The target is molybdenum cofactor biosynthesis protein MoaE: MLVRIQEEPIDYNDLIEKMRNESVGAIVSFLGTVRNTSADIRVSGLEYSSYSEMALRMMGEIAGEAVKRFGITDYAIVHRIGRLGLKEDSVAVCVASPHRREGFRACEFIIDSIKEKVPIWKKDIAENGEEKWRN

The starting binder is a nanobody, numbered sequentially along its chain: EVQLVESGGGVVQPGGSLRLSCVASRIIDSLDFAAWYRQTPGNQRDWLATINPRGSTFYADSVKGRFTVSRDNAKNTVYLQMNSLRPEDTALYYCRDLKYGYWGQGTLVTVSS

Backbone model:
Amino acid sequence: MLVRIQEEPIDYNDLIEKMRNESVGAIVSFLGTVRNTSADIRVSGLEYSSYSEMALRMMGEIAGEAVKRFGITDYAIVHRIGRLGLKEDSVAVCVASPHRREGFRACEFIIDSIKEKVPIWKKDIAENGEEKWRN
Amino acid sequence: EVQLVESGGGVVQPGGSLRLSCVASRIIDSLDFAAWYRQTPGNQRDWLATINPRGSTFYADSVKGRFTVSRDNAKNTVYLQMNSLRPEDTALYYCRDLKYGYWGQGTLVTVSS
């Protein structure tokens, strides 16, 4: 079970491989990737910042709630901070469960809760170099 | 200049209640994530509660069930309702904007019989 904030690229395959075991029938994941548009403007990248101690605690509580509600057996949540270019992974949410239904429900619950509650901020870097913070 | 101004501190009996306010004096953007902390002499500031722009709240275990954080975005104000106060709640209480890291000056709460 893992919750992390890091500047380094996410090793997505490693996260998946560490969740495999005989009791796991589904591994469900979400990758947030950097697109070339944000709020209808063209961007060359994004910058993420966070209040990291609190963000880690909140993500841990969200994951714990997912375990209670959906009965998943393992999770990994990794969010990047700093400047990211196009196509880079900003966040990975991975869940392991006996069956697919709880896996899908838990993964969606985790990412939706992160975006609603957790103090992670996104700054758009426009193609013209203009920078604007977004929630 | 952005300033956070806490108010509402005072002296109260054990079991009593107080409501603290935190007002941002200048707004370029709306007050974002706001948090309450407290500090006793010689110690670090302890986090108590956080509220996000949408009203979602998060509490330290030590105050869960007794303290409630809320906000009025029209007034750019965050509140801390403190109930069932205990002598150990005596401290200087601070408001903080988490996005930019601004601190207020603090408001003193004294709980004594």

The target's site includes helical residues Met54, Arg57, Met58, Glu61, Glu116 and Lys117, loop residues Tyr51, Val118 and Pro119, and strand residues Trp121 and Trp133. The nanobody meets them with its three binding loops, CDR1 to CDR3, and with framework residues Tyr37 and Trp47. All structures and binding effects here are predictions, not experimental findings.

Each variant is compared with the baseline, the best design so far, and changes are carried forward only when they improve on it.

## Lys99 to Met

Once Lys99 in CDR3 becomes Met, the predicted interaction weakens sharply. The lysine lies against the target's Trp121 and Trp133, whereas the variant has no reliable pose. Methionine keeps a long, flexible chain but lacks the positive charge, which may be what these electron-rich rings favor.

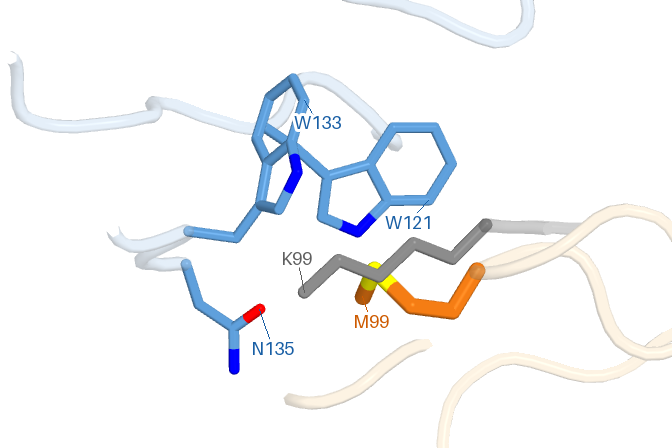
Lys99 to Met, overlaid on the baseline pose near Trp121 and Trp133, with the old side chain gray, the new one orange and target residues blue. Dashes in these pictures mark polar contacts in a single prediction; a bond that most other predictions lack is treated as absent in the text.

## Leu98 to Met

Changing Leu98 in CDR3 to Met loosens the modelled grip. Leucine rests on the target's Tyr51 and Met54; with methionine, the binder's placement is uncertain. Both are hydrophobic, so leucine's compact, branched shape may matter.

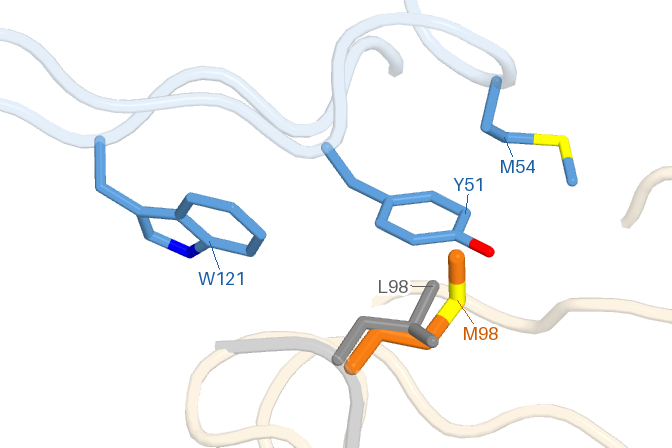
Leu98 to Met beside the target's Tyr51, Met54 and Trp121.

## Phe58 to Tyr

I read Phe58 to Tyr, in CDR2, as a loss for predicted binding. Phenylalanine covers the target's Met54, Arg57, Met58 and Glu61. Tyrosine adds only a hydroxyl, but without a dependable pose we cannot tell why it fares worse in this setting.

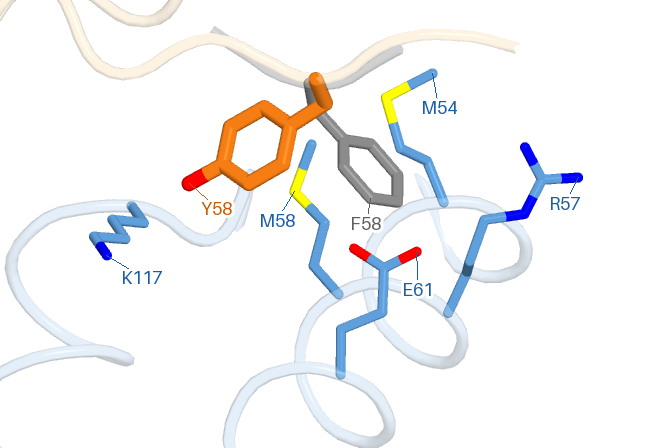
Phe58 to Tyr with the target's Met54, Arg57, Met58 and Glu61.

## Phe33 to Asn

With Phe33 in CDR1 changed to Asn, the complex is expected to form far less readily. The ring spans the target's Lys117, Val118, Pro119 and Trp121. A small polar amide probably cannot cover that largely nonpolar surface, and no convincing pose emerges.

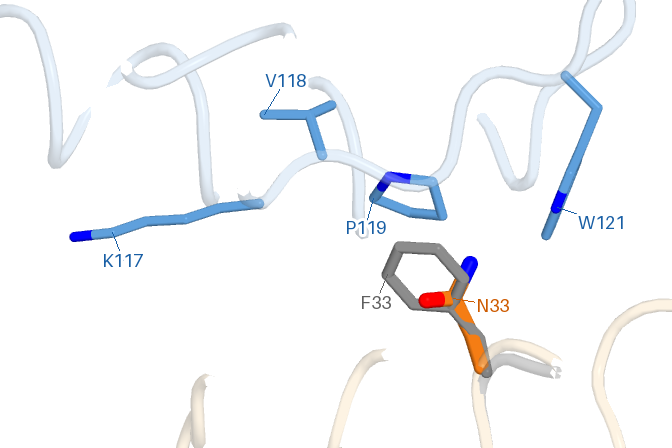
Phe33 to Asn, overlaid on the baseline pose by the target's Lys117, Val118, Pro119 and Trp121.

## Phe58 to Arg

Once Phe58 becomes Arg, the computed interaction is much weaker, and the pose is unresolved. Arginine could in principle pair with the target's Glu61, but it would also bring positive charge near Arg57 and remove the ring from the methionines.

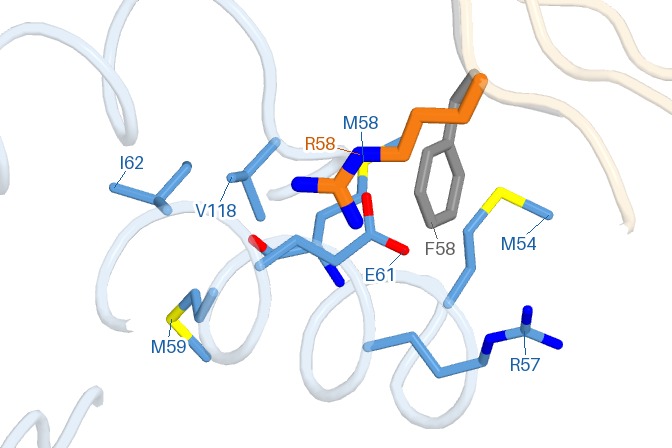
Phe58 to Arg, overlaid on the baseline pose near the target's Met54, Arg57, Met58 and Glu61.

## Lys99 to Trp

Changing Lys99 to Trp greatly loosens the predicted grip. An indole might seem a natural partner for the target's tryptophans, yet no trustworthy pose results. As with methionine, the charge is gone, and the added bulk may also be hard to accommodate.

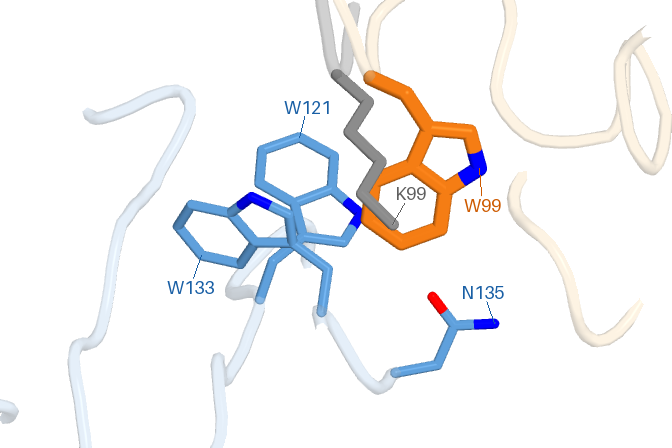
Lys99 to Trp, overlaid on the baseline pose near the target's Trp121 and Trp133.

## Phe58 to Leu

Phe58 to Leu is a large loss for modelled binding. Leucine keeps the hydrophobic character, but the binder cannot be placed with confidence. The target's helix around Met54 and Met58 may need the breadth of a flat ring.

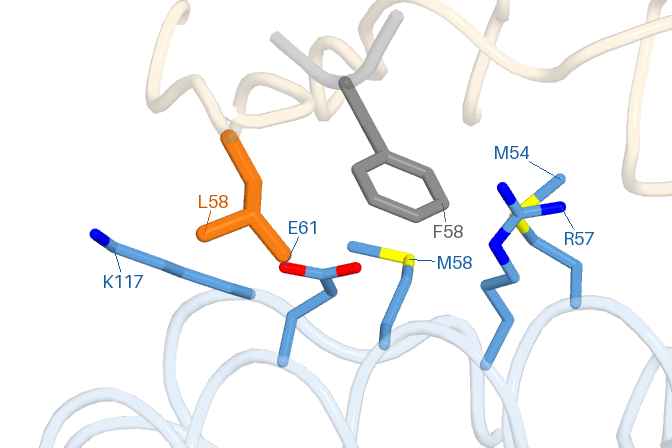
Phe58 to Leu beside the target's Met54, Arg57, Met58 and Glu61.

## Leu98 to Tyr

With Leu98 changed to Tyr, the complex is predicted to form less readily. Tyrosine keeps leucine's contacts with the target's Tyr51 and Met54 and also reaches Trp121, while the binder's Arg54 gains a hydrogen bond to the target's Asn135. However, neighboring Lys99 loses its contact with Trp133, which may outweigh those additions.

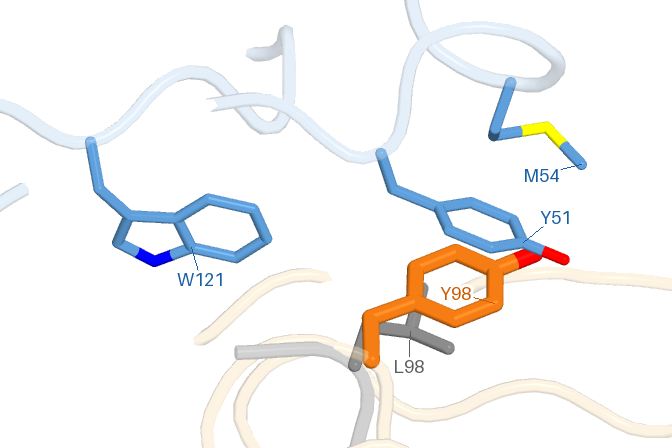
Leu98 to Tyr among the target's Tyr51, Met54 and Trp121.

## Phe33 to Leu, Arg54 to Lys

Once Phe33 becomes Leu and Arg54 in CDR2 becomes Lys, the predicted interaction weakens greatly. In the baseline, the ring covers the target's Lys117 to Pro119 and Trp121, and the arginine forms a salt bridge with Glu116. The variant has no reliable pose, and either change could be responsible.

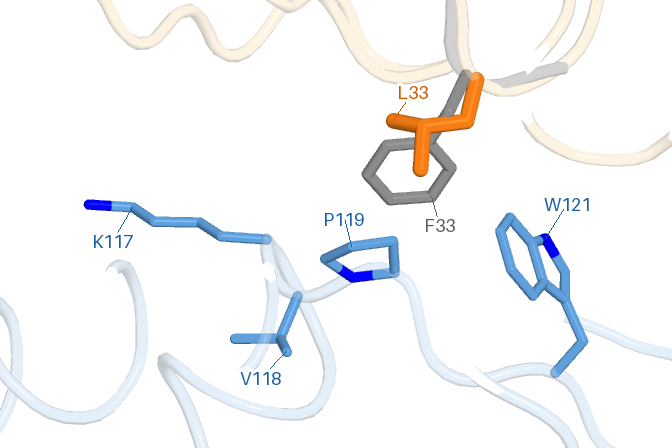
Phe33 to Leu, overlaid on the baseline pose by the target's Lys117, Val118, Pro119 and Trp121.

## Asn52 to Phe, Phe58 to Pro

Introducing Asn52 to Phe and Phe58 to Pro, both in CDR2, loosens the computed grip severely and leaves the pose uncertain. Phenylalanine cannot supply asparagine's side-chain hydrogen bond to the target's Glu116 backbone. Proline removes the aromatic ring from the target's helix and may distort the binder's backbone. Their effects cannot be separated.

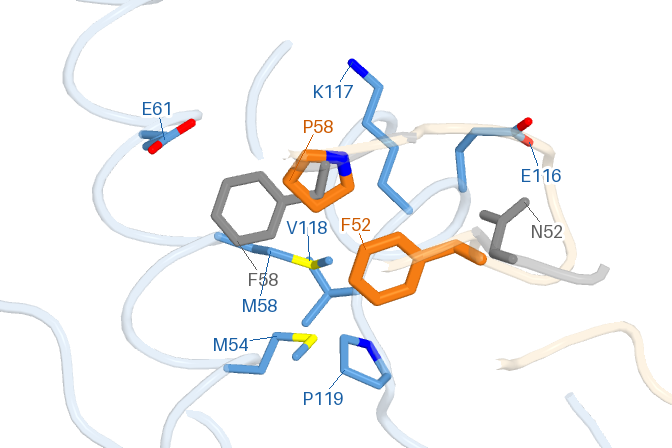
Asn52 to Phe and Phe58 to Pro, overlaid on the baseline pose near the target's Met54, Met58 and Glu116.

## Phe33 to Ile, Lys99 to Tyr

Together, Phe33 to Ile and Lys99 to Tyr are a large loss for predicted binding, with no credible pose. Both original residues lean on the target's Trp121, so this variant may disturb that contact twice over. We cannot apportion the cost.

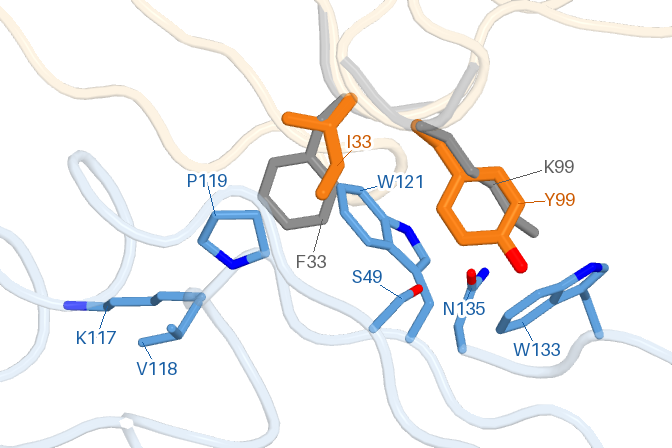
Phe33 to Ile and Lys99 to Tyr, overlaid on the baseline pose around the target's Pro119, Trp121 and Trp133.

## Lys99 to Ile

With Lys99 changed to Ile, the modelled complex forms far less readily, and its arrangement is unclear. Isoleucine is shorter, branched and neutral. Replacements of very different shapes have now fared badly, suggesting that the target's tryptophans favor lysine's charge through a cation–π attraction.

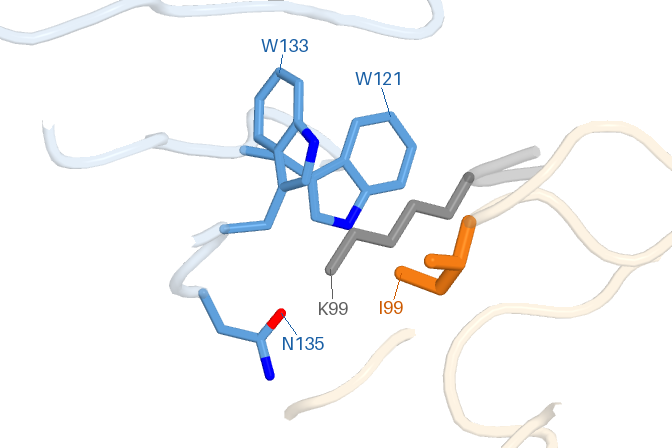
Lys99 to Ile, overlaid on the baseline pose near the target's Trp121 and Trp133.

## Ser56 to Tyr

Once Ser56 in CDR2 becomes Tyr, the predicted interaction strengthens. Serine only grazes the target's Lys117, whereas tyrosine lies against it. An aromatic face suits lysine's hydrocarbon chain and charged tip, which plausibly explains the gain. This variant becomes the baseline.

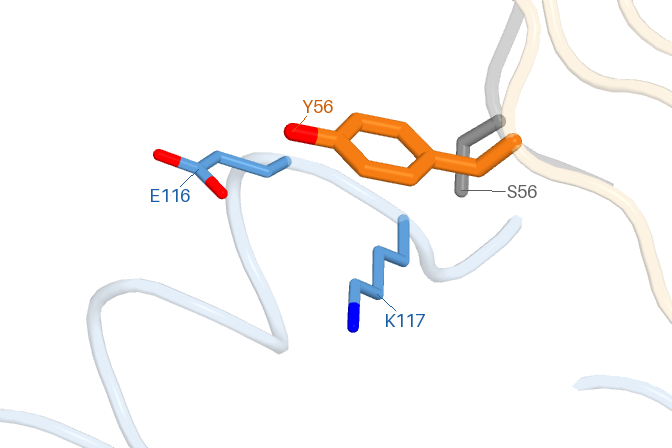
Ser56 to Tyr beside the target's Glu116 and Lys117.

## Phe33 to Leu, Tyr56 to Phe

Making Phe33 to Leu and Tyr56 to Phe together greatly loosens the expected grip, and no dependable pose remains. Both original rings contact the target's Lys117; the variant removes one ring and the other's hydroxyl. The other results at position 33 make leucine the likelier cause, though it is not tested alone.

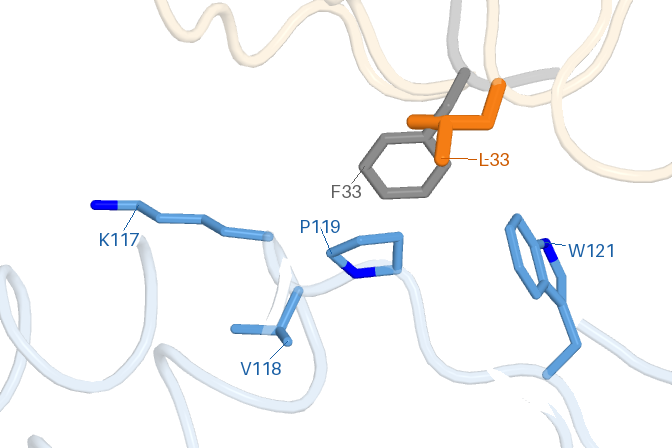
Phe33 to Leu with the target's Lys117, Val118, Pro119 and Trp121.

## Thr50 to Leu, Phe58 to Tyr

I read Thr50 to Leu with Phe58 to Tyr, both in CDR2, as a gain for predicted binding. In the current baseline, threonine only brushes the target's Met54, and phenylalanine rests just on Met58. Leucine now packs against Met54, a good hydrophobic match. Tyrosine covers Met54, Arg57, Met58 and Glu61, with hydrogen bonds to Arg57 and Glu61. The binder's Leu98 also reaches the target's Trp121.

Tyr58 alone was unfavorable in the starting design, so its value may depend on Leu50 or Tyr56, or leucine may supply the gain. Both changes join the baseline.

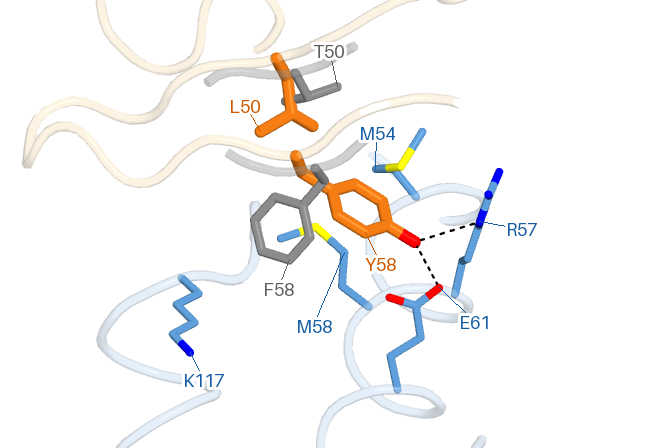
Thr50 to Leu and Phe58 to Tyr against the target's Met54, Arg57, Met58 and Glu61.

## Phe33 to Ile

With Phe33 changed to Ile, the complex is expected to form far less readily. Isoleucine keeps contact with the target's Pro119 and Trp121 but loses Lys117 and Val118, and the binder's Tyr58 loses its hydrogen bond to Arg57. Hydrophobicity alone appears insufficient without the ring's reach.

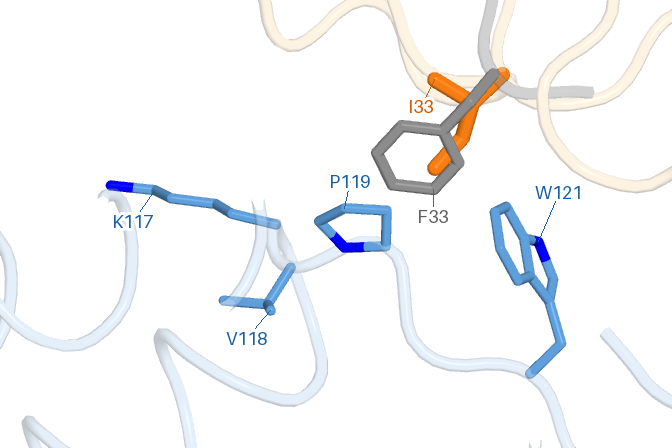
Phe33 to Ile by the target's Lys117, Val118, Pro119 and Trp121.

## Arg96 to Lys

Once Arg96 in CDR3 becomes Lys, the computed interaction strengthens. Arginine hydrogen-bonded to the target's Tyr51 in the starting design but only skims it in the current baseline, as does lysine. The contacts do not explain the gain. The change is kept.

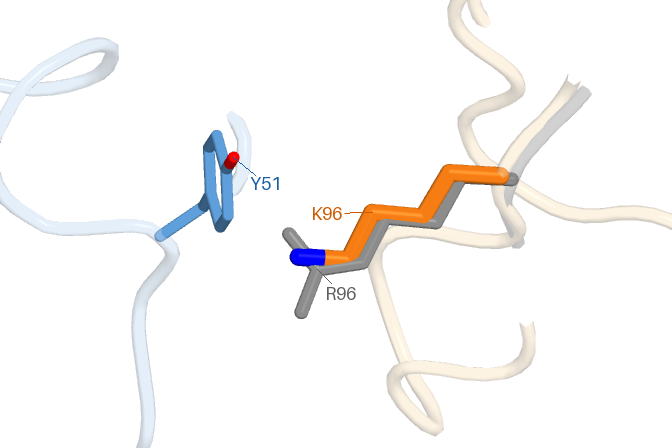
Arg96 to Lys near the target's Tyr51.

## What this target wants

The best design overall carries Thr50 to Leu, Ser56 to Tyr, Phe58 to Tyr and Arg96 to Lys. It has a confidently modelled interface and is predicted to bind far better than the start.

Its sequence is: EVQLVESGGGVVQPGGSLRLSCVASRIIDSLDFAAWYRQTPGNQRDWLALINPRGYTYYADSVKGRFTVSRDNAKNTVYLQMNSLRPEDTALYYCKDLKYGYWGQGTLVTVSS

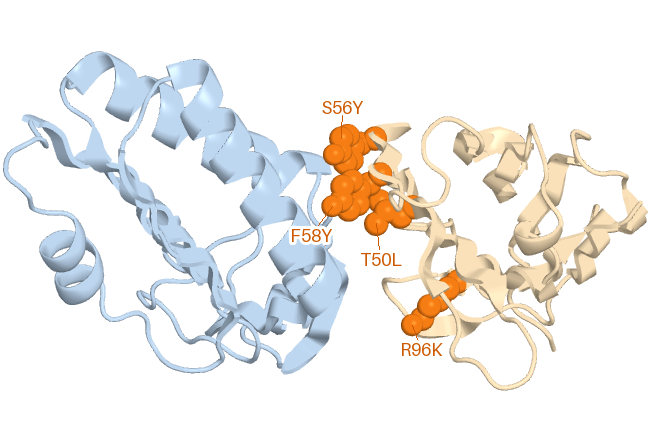
The final complex, with the target pale blue, the binder pale orange and side chains that differ from the start as orange spheres.

The predictions favor keeping the binder's Phe33 across the target's Lys117 to Pro119 and Trp121, Lys99 against Trp121 and Trp133, and a compact Leu98 by Tyr51. In CDR2, they favor Tyr56 against the target's Lys117 and Met58, and an aromatic at 58 over the helix from Met54 to Glu61, with Tyr favored in the company of Leu50 and Tyr56. Lys edges out Arg at 96 for reasons that remain unclear.

Polar contacts accompany this packing, though none is tested alone: the binder's Asp32 hydrogen-bonds to the target's Trp121, Tyr37 to Tyr51, and Asn52 and Arg54 to the Glu116 backbone. The predictions argue against removing the ring at 33 or 58, putting a neutral residue at 99, or exchanging Leu98 for a longer or bulkier side chain.